Scientist: The target is translation initiation factor 1A from Euryarchaeota: MNNKKFVKHKKKSNNTEEVIRVYIPKKEKRELFGLVEQRLGSNHLRIRCSDGVTRICRIPGRLKGGRWLKEDSLVVVTPWEVQDSKGDITWIYTKPQRDWLIRNGYLKNII

The starting design is a 74-residue minibinder: DQEYYNLMVNVYGPNYFYVPIPEGSTEDEVYRTAARFFRKNFDGVDDKDVAEFLELVRLAYEKGNTEPAKYVLQ

Modelled complex:
Amino acid sequence: MNNKKFVKHKKKSNNTEEVIRVYIPKKEKRELFGLVEQRLGSNHLRIRCSDGVTRICRIPGRLKGGRWLKEDSLVVVTPWEVQDSKGDITWIYTKPQRDWLIRNGYLKNII
Amino acid sequence: DQEYYNLMVNVYGPNYFYVPIPEGSTEDEVYRTAARFFRKNFDGVDDKDVAEFLELVRLAYEKGNTEPAKYVLQ
């Protein structure tokens, strides 16, 4: 079960309360942001990760929609413990979520 | 101005896509809107990919898994 906590920002202004809900990779789970550079096959992608390492990552079979990923898709990567040059994709962002993360400076290490 | 809600479509664990749906949409309009959303957010998808996404949409729709569209993630 994934217990990851979303960043939830509630800003009370005038008449509304905005809720911003975007999953943030947890360091204690060794999770990183990853920007897809190239699809290398049916289940493998080359991904630029937020720690500065570009990895060959696979899509676990249980992750719905993994084959929808393409260049400039944003994901969460968990590097393999034994082989740090590889990783698994554990989360998929939509384009609005990626754009929000870019606007708010969460992706400086990738851009 | 058209009012919207977000349909919360579960992809994996707590990972959701938030699909804006016009208030008052019929069921058929929800699926058409969701298909359009998917193709806009994922280039190069085919009809099989859309059908797979729409199955996830059906589950969310049947549960009434929604939230107000005033949230910044669309």

Where does it sit?

Colleague: It covers the target's W68, W91 and I92, with binder acids pairing with target R21 and R67. Every structure and binding change here is a computational prediction, not a measurement.

Scientist: The first trial is Y12D. Binder Y12 hydrogen-bonds to target R62 and rests against R62 and L63. Does the swap strengthen, weaken or preserve binding?

Colleague: Weakens it, by this estimate. No reliable pose emerges; a small, charged side chain probably cannot replace the ring's packing.

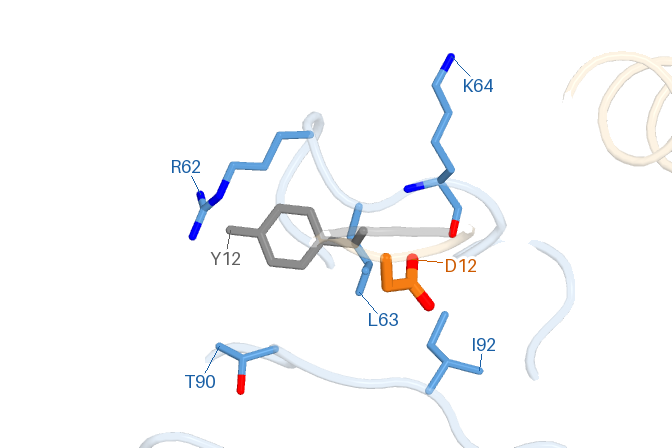
Y12D overlaid on the earlier pose, with the old side chain gray, the new one orange, and target R62, L63 and I92 blue. Dashes in these pictures mark polar contacts in a single prediction; the discussion ignores those that don't recur across predictions.

Scientist: Binder E67 forms a salt bridge with target R21. How do you rate E67W for binding?

Colleague: Harmful, most likely, and the predicted placement is uncertain. Tryptophan cannot supply the negative charge that presumably suits this arginine.

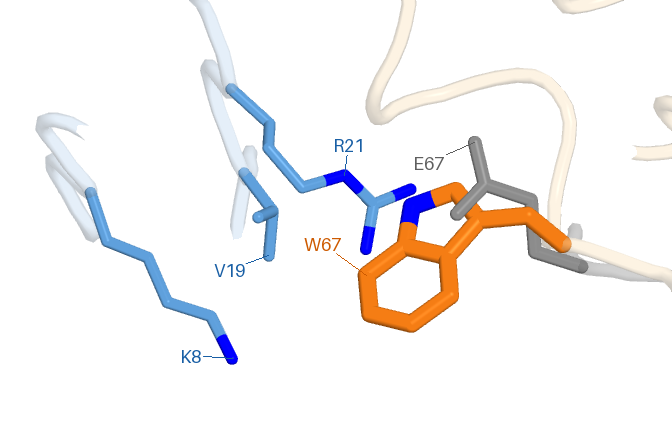
E67W overlaid on the earlier pose, near target K8, V19 and R21.

Scientist: Binder N15 touches target W91 and hydrogen-bonds to it and to the I92 backbone. Does N15L raise, lower or preserve binding?

Colleague: Lowers it, in the prediction, leaving no dependable pose. Leucine is similar in size, so the missing hydrogen-bonding amide is the likely cause.

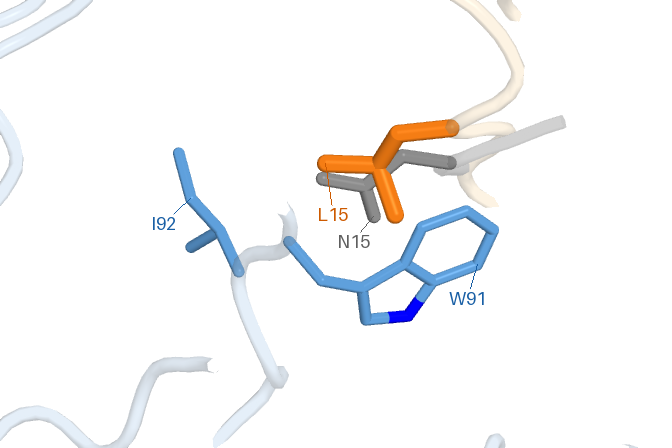
N15L beside target W91 and I92.

Scientist: Y12L again replaces the tyrosine lying against target R62 and L63. Does it lose or gain affinity?

Colleague: It gains a great deal of predicted affinity and becomes the incumbent, the design that later swaps build on. L12 nestles against target I89, T90, W91 and I92, while binder N41 and D43 pick up target T94 and K95, respectively. Given the aspartate result, a compact hydrophobic side chain seems to fit this strand.

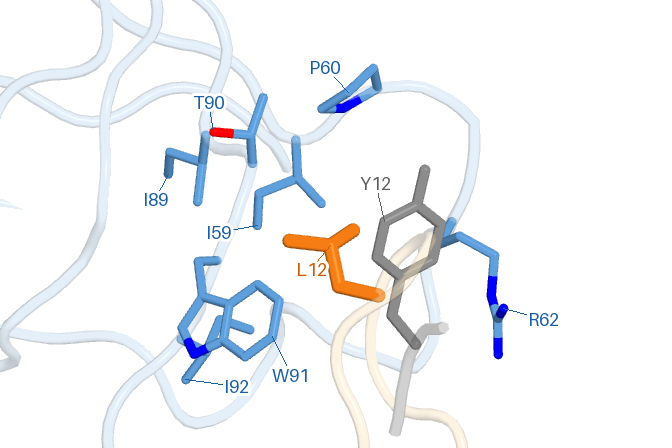
Y12L among target R62, I89, T90, W91 and I92.

Scientist: Binder V11 only grazes target R62 and G65. Is V11E worse at binding than the incumbent?

Colleague: Yes, it is predicted to be far worse, with no trustworthy pose. Such light contacts don't explain a loss this large.

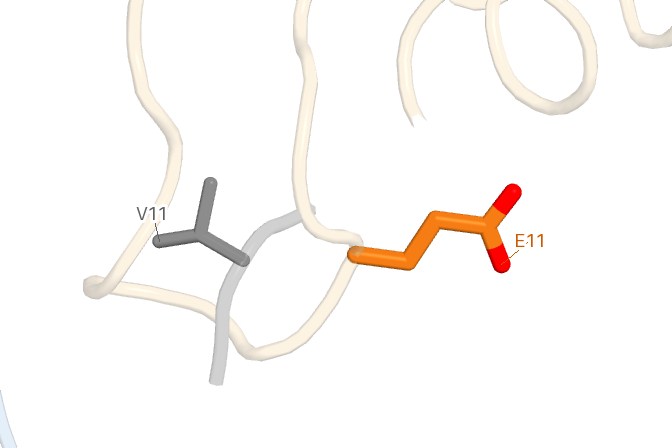
V11E overlaid on the earlier pose, with no target residue close enough to draw.

Scientist: Binder K48 lies against target R67. What is your estimate for K48I?

Colleague: Binding is preserved, by this estimate, so the incumbent stays. Isoleucine touches the same arginine, suggesting that the neighboring positive charges cost little.

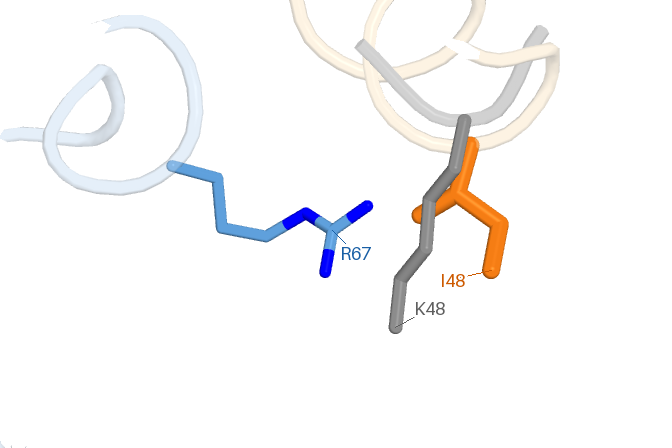
K48I beside target R67.

Scientist: Binder N41 contacts target T94 and P96, and its backbone hydrogen-bonds to that of K95. Rate N41Y.

Colleague: Harmful to modelled binding. Tyrosine keeps those contacts and binder Y18 gains a hydrogen bond to target R21, but binder F42 leaves target I92. The larger ring may disturb nearby packing.

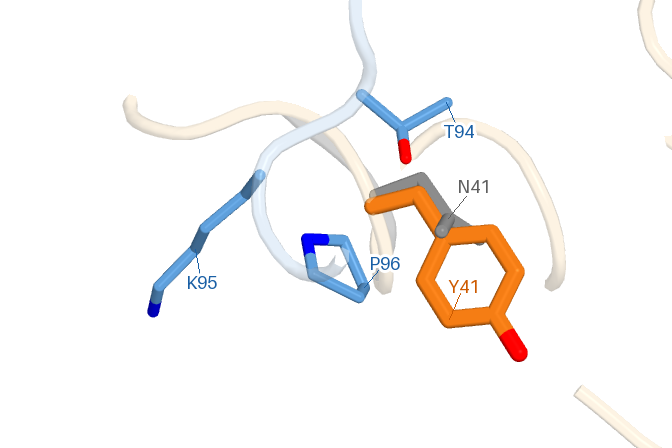
N41Y beside target T94, K95 and P96.

Scientist: Binder V45, in a loop, just brushes target W68 and K70. Does V45Q raise, lower or preserve binding?

Colleague: Lowers it sharply, as computed. Glutamine finds no lasting partner. Binder V11 gains a backbone hydrogen bond with target K64, but binder L12 loses target I89, and binder N15 and F42 lose their links to target I92. Valine may support the binder's shape.

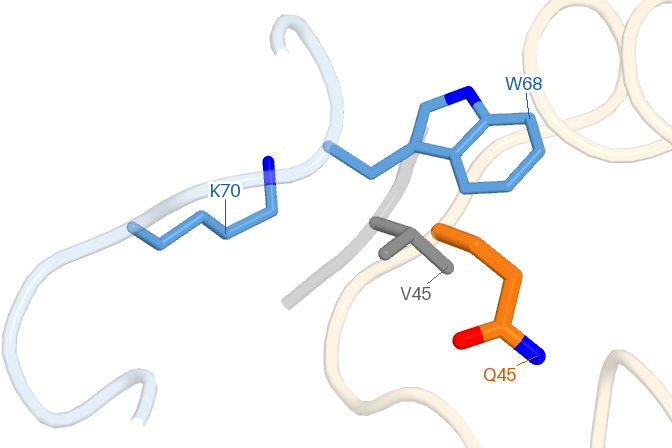
V45Q near target W68 and K70.

Scientist: Binder L59, in the second helix, has no consistent target contact. Does L59E lose or gain affinity?

Colleague: It gains predicted affinity and joins Y12L in the incumbent. Glutamate forms a salt bridge with target R62, apparently using a charge that leucine could not.

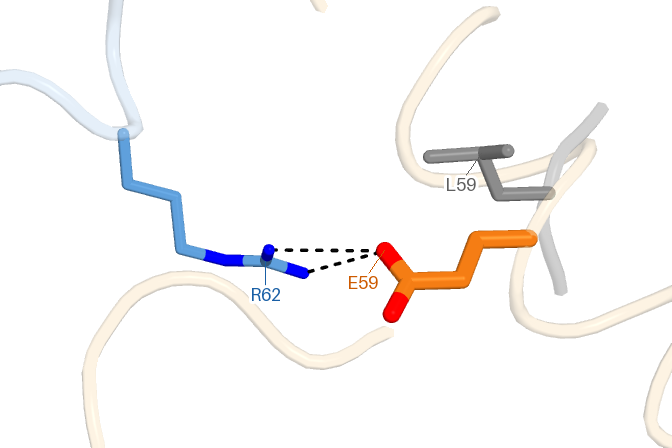
L59E beside target R62.

Scientist: Binder F17 rests on target W68 and T94. Is F17M worse than the incumbent?

Colleague: Yes, its computed binding is worse. Methionine only skims target W91 and T94. Binder V11 and L12 add contacts, but binder N10 and N15 lose hydrogen bonds. The rigid ring probably steadies this region.

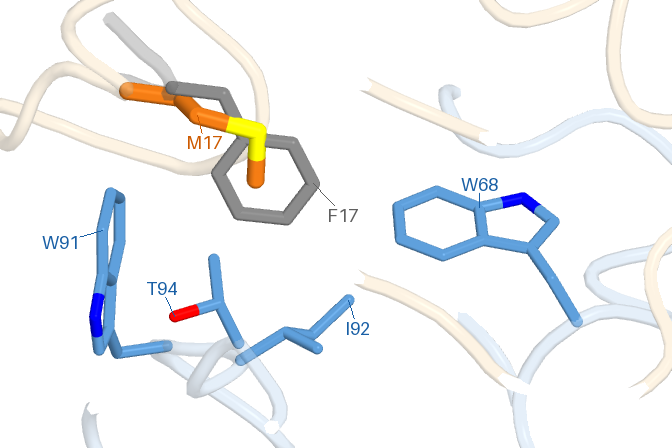
F17M among target W68, W91, I92 and T94.

Scientist: N15F replaces the asparagine that touches target W91 and bonds to the I92 backbone. Does it strengthen, weaken or preserve binding?

Colleague: Weakens it greatly, by this estimate. The ring reaches target Y23 and W91, but the hydrogen bond disappears and binder P14 comes off W91. Extra packing seems a poor substitute.

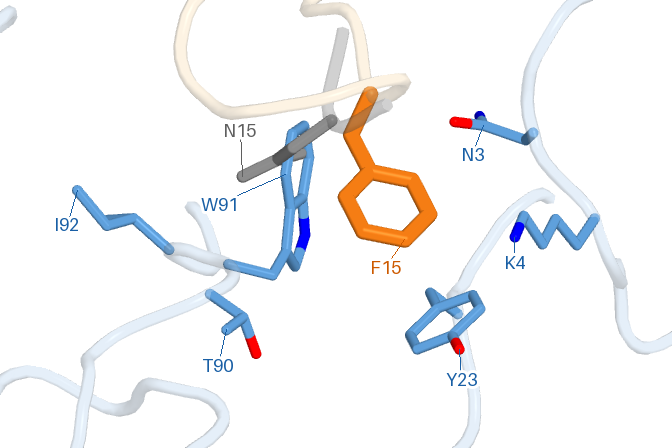
N15F among target Y23, W91 and I92.

Scientist: Binder F37, in the first helix, has no regular partner on the target. Rate F37W.

Colleague: Beneficial, the prediction says, and it enters the incumbent. Tryptophan reaches target T94, although binder N41 loses that contact and binder D49 loses its salt bridge to target R67. The larger ring's reach plausibly outweighs both.

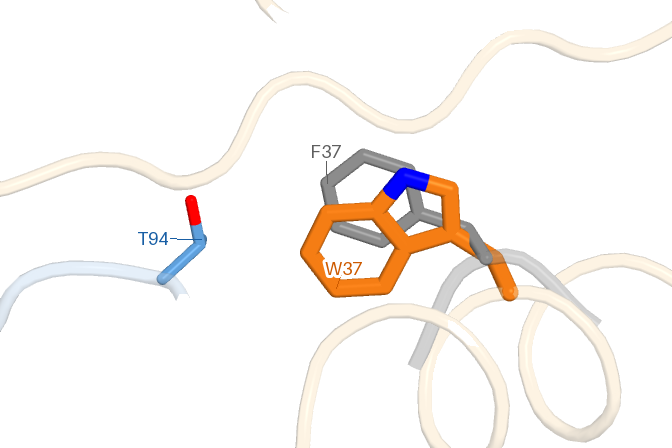
F37W beside target T94.

Scientist: Binder N10 hydrogen-bonds to target R62 through both backbone and side chain. What does N10V do to binding?

Colleague: Lowers it substantially, as modelled. Only the backbone bond survives, and gains elsewhere don't compensate. Losing the amide may be responsible.

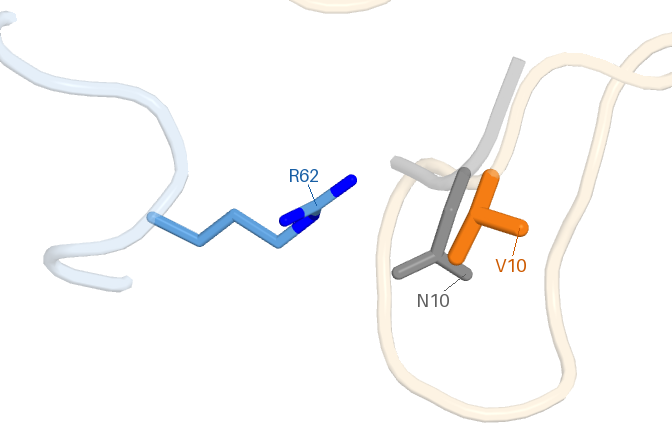
N10V beside target R62.

Scientist: Binder Y71 lightly touches target E17, E18 and V19. Does Y71V lose or gain affinity?

Colleague: Neither is predicted, so the incumbent stands. Valine makes no steady contact, while binder D46 and D49 gain salt bridges to target R67. The ring looks dispensable.

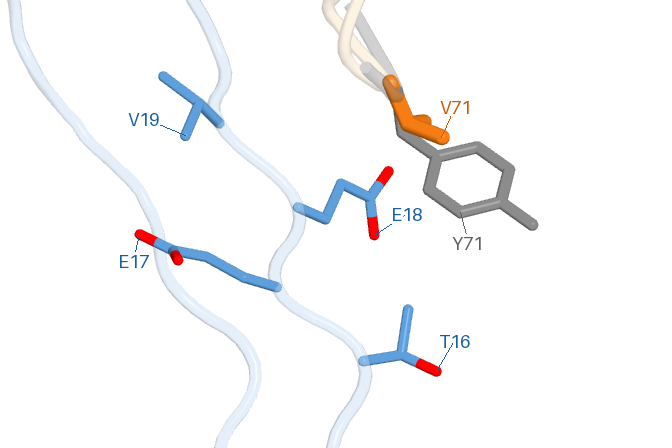
Y71V near target E17, E18 and V19.

Scientist: Binder N15 still meets target W91 and the I92 backbone. Is N15M worse than the incumbent?

Colleague: Yes, far worse in predicted binding. Methionine lies against both residues but lacks the hydrogen bond. As with leucine and phenylalanine, that is the likely problem.

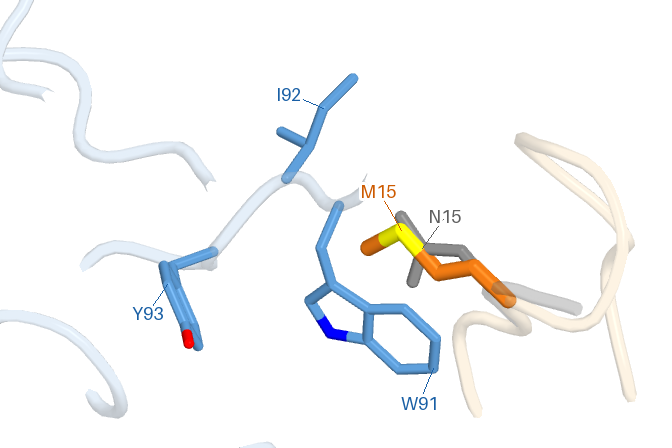
N15M beside target W91, I92 and Y93.

Scientist: Binder T26 sits in a loop without lasting target contact. What is your estimate for T26S?

Colleague: Binding is expected to hold, and the incumbent stays. Serine has no partner either, so the lost methyl group probably matters little.

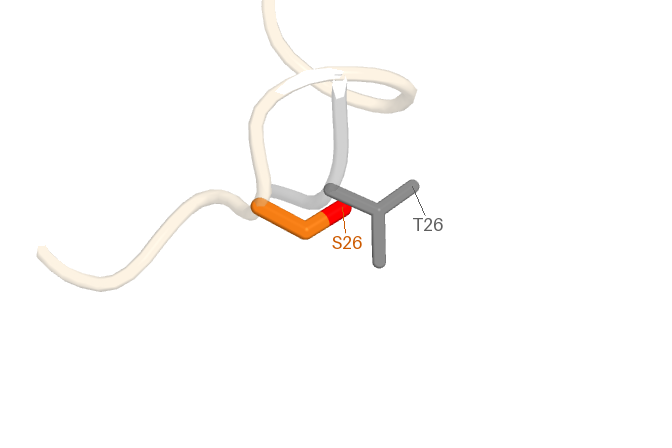
T26S, with no target residue close enough to draw.

Scientist: Binder Q74 just grazes target Q97. Rate Q74E.

Colleague: Neutral, by the prediction, and not kept. The pose shifts and binder K48 meets target R67, but the glutamate finds no stable partner, which may be why its charge adds nothing.

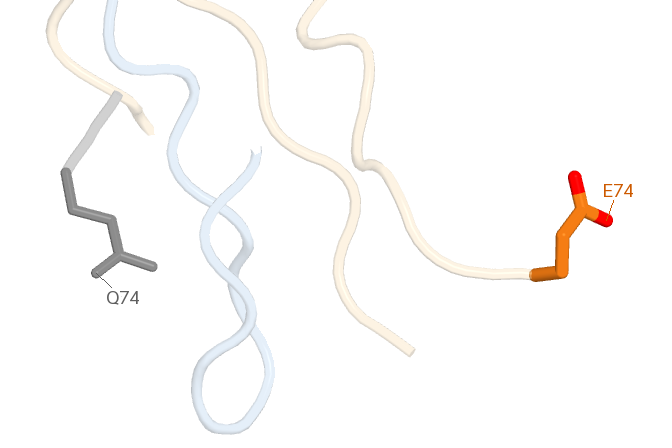
Q74E with the old binder overlaid on the new pose and no target residue close enough to draw.

Scientist: Binder F42 sits against target W68 and T94. Does F42Q raise, lower or preserve binding?

Colleague: Preserves it, as computed, leaving the incumbent unchanged. Glutamine keeps target W68 and hydrogen-bonds to the Y93 backbone. New packing appears elsewhere, while binder N10 and V11 lose their bonds to target R62. The changes may cancel, so those bonds seem replaceable in some settings.

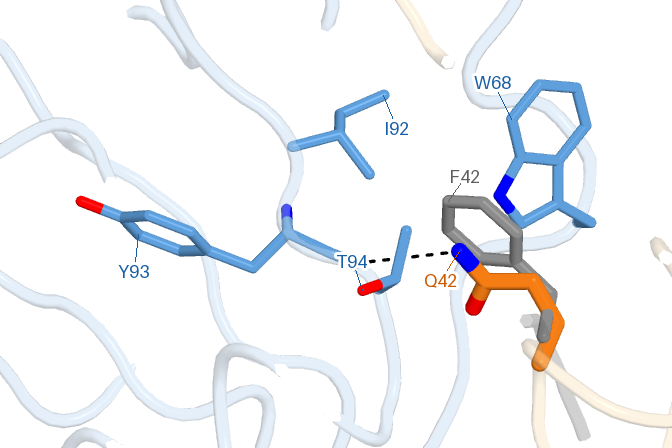
F42Q among target W68, I92, Y93 and T94.

Scientist: Binder V72 scarcely reaches target V19. Does V72L lose or gain affinity?

Colleague: Neither, in the prediction, so it isn't kept. Leucine leans on target E18, a charged residue that probably offers little hydrophobic reward.

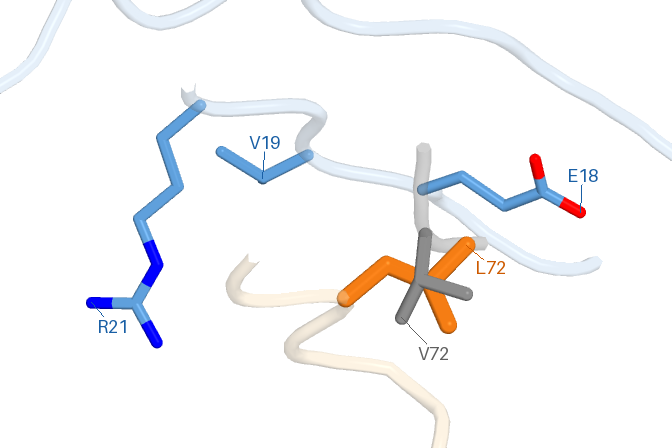
V72L near target E18, V19 and R21.

Scientist: Which design is best overall?

Colleague: The one carrying Y12L, F37W and L59E, predicted to bind far better than the start, with a confidently modelled interface: DQEYYNLMVNVLGPNYFYVPIPEGSTEDEVYRTAARWFRKNFDGVDDKDVAEFLELVREAYEKGNTEPAKYVLQ

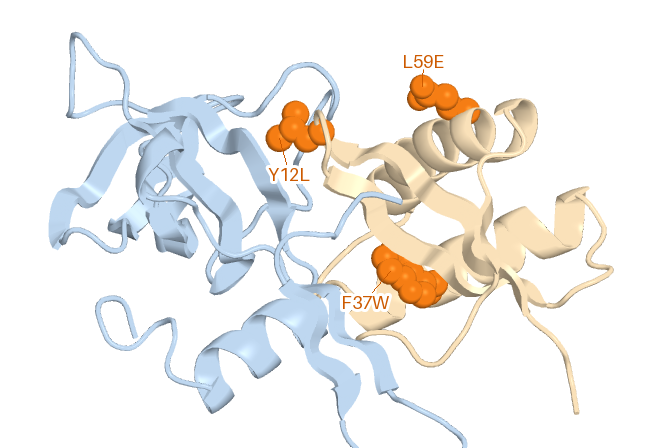
The final complex, with the target pale blue, the binder pale orange, and the side chains changed by Y12L, F37W and L59E as orange spheres.

Scientist: What does this target want from a binder?

Colleague: The predictions favor hydrophobic packing held by specific polar contacts. That means leucine at binder position 12 against the target's I89 to I92 strand, phenylalanine at 17 against target W68 and T94, and tryptophan at 37 reaching T94. They favor asparagines at binder positions 10 and 15, bonding to target R62 and the I92 backbone, and glutamates at 59 and 67, pairing with target R62 and R21.

They disfavor hydrophobic replacements for those asparagines or for binder E67, as well as glutamate at 11, aspartate at 12, methionine at 17, tyrosine at 41 and glutamine at 45. Binder positions 26, 42, 48, 71, 72 and 74 tolerate the swaps tried, but light contact alone doesn't make a position safe to change: the predictions favor keeping both binder V11 and V45.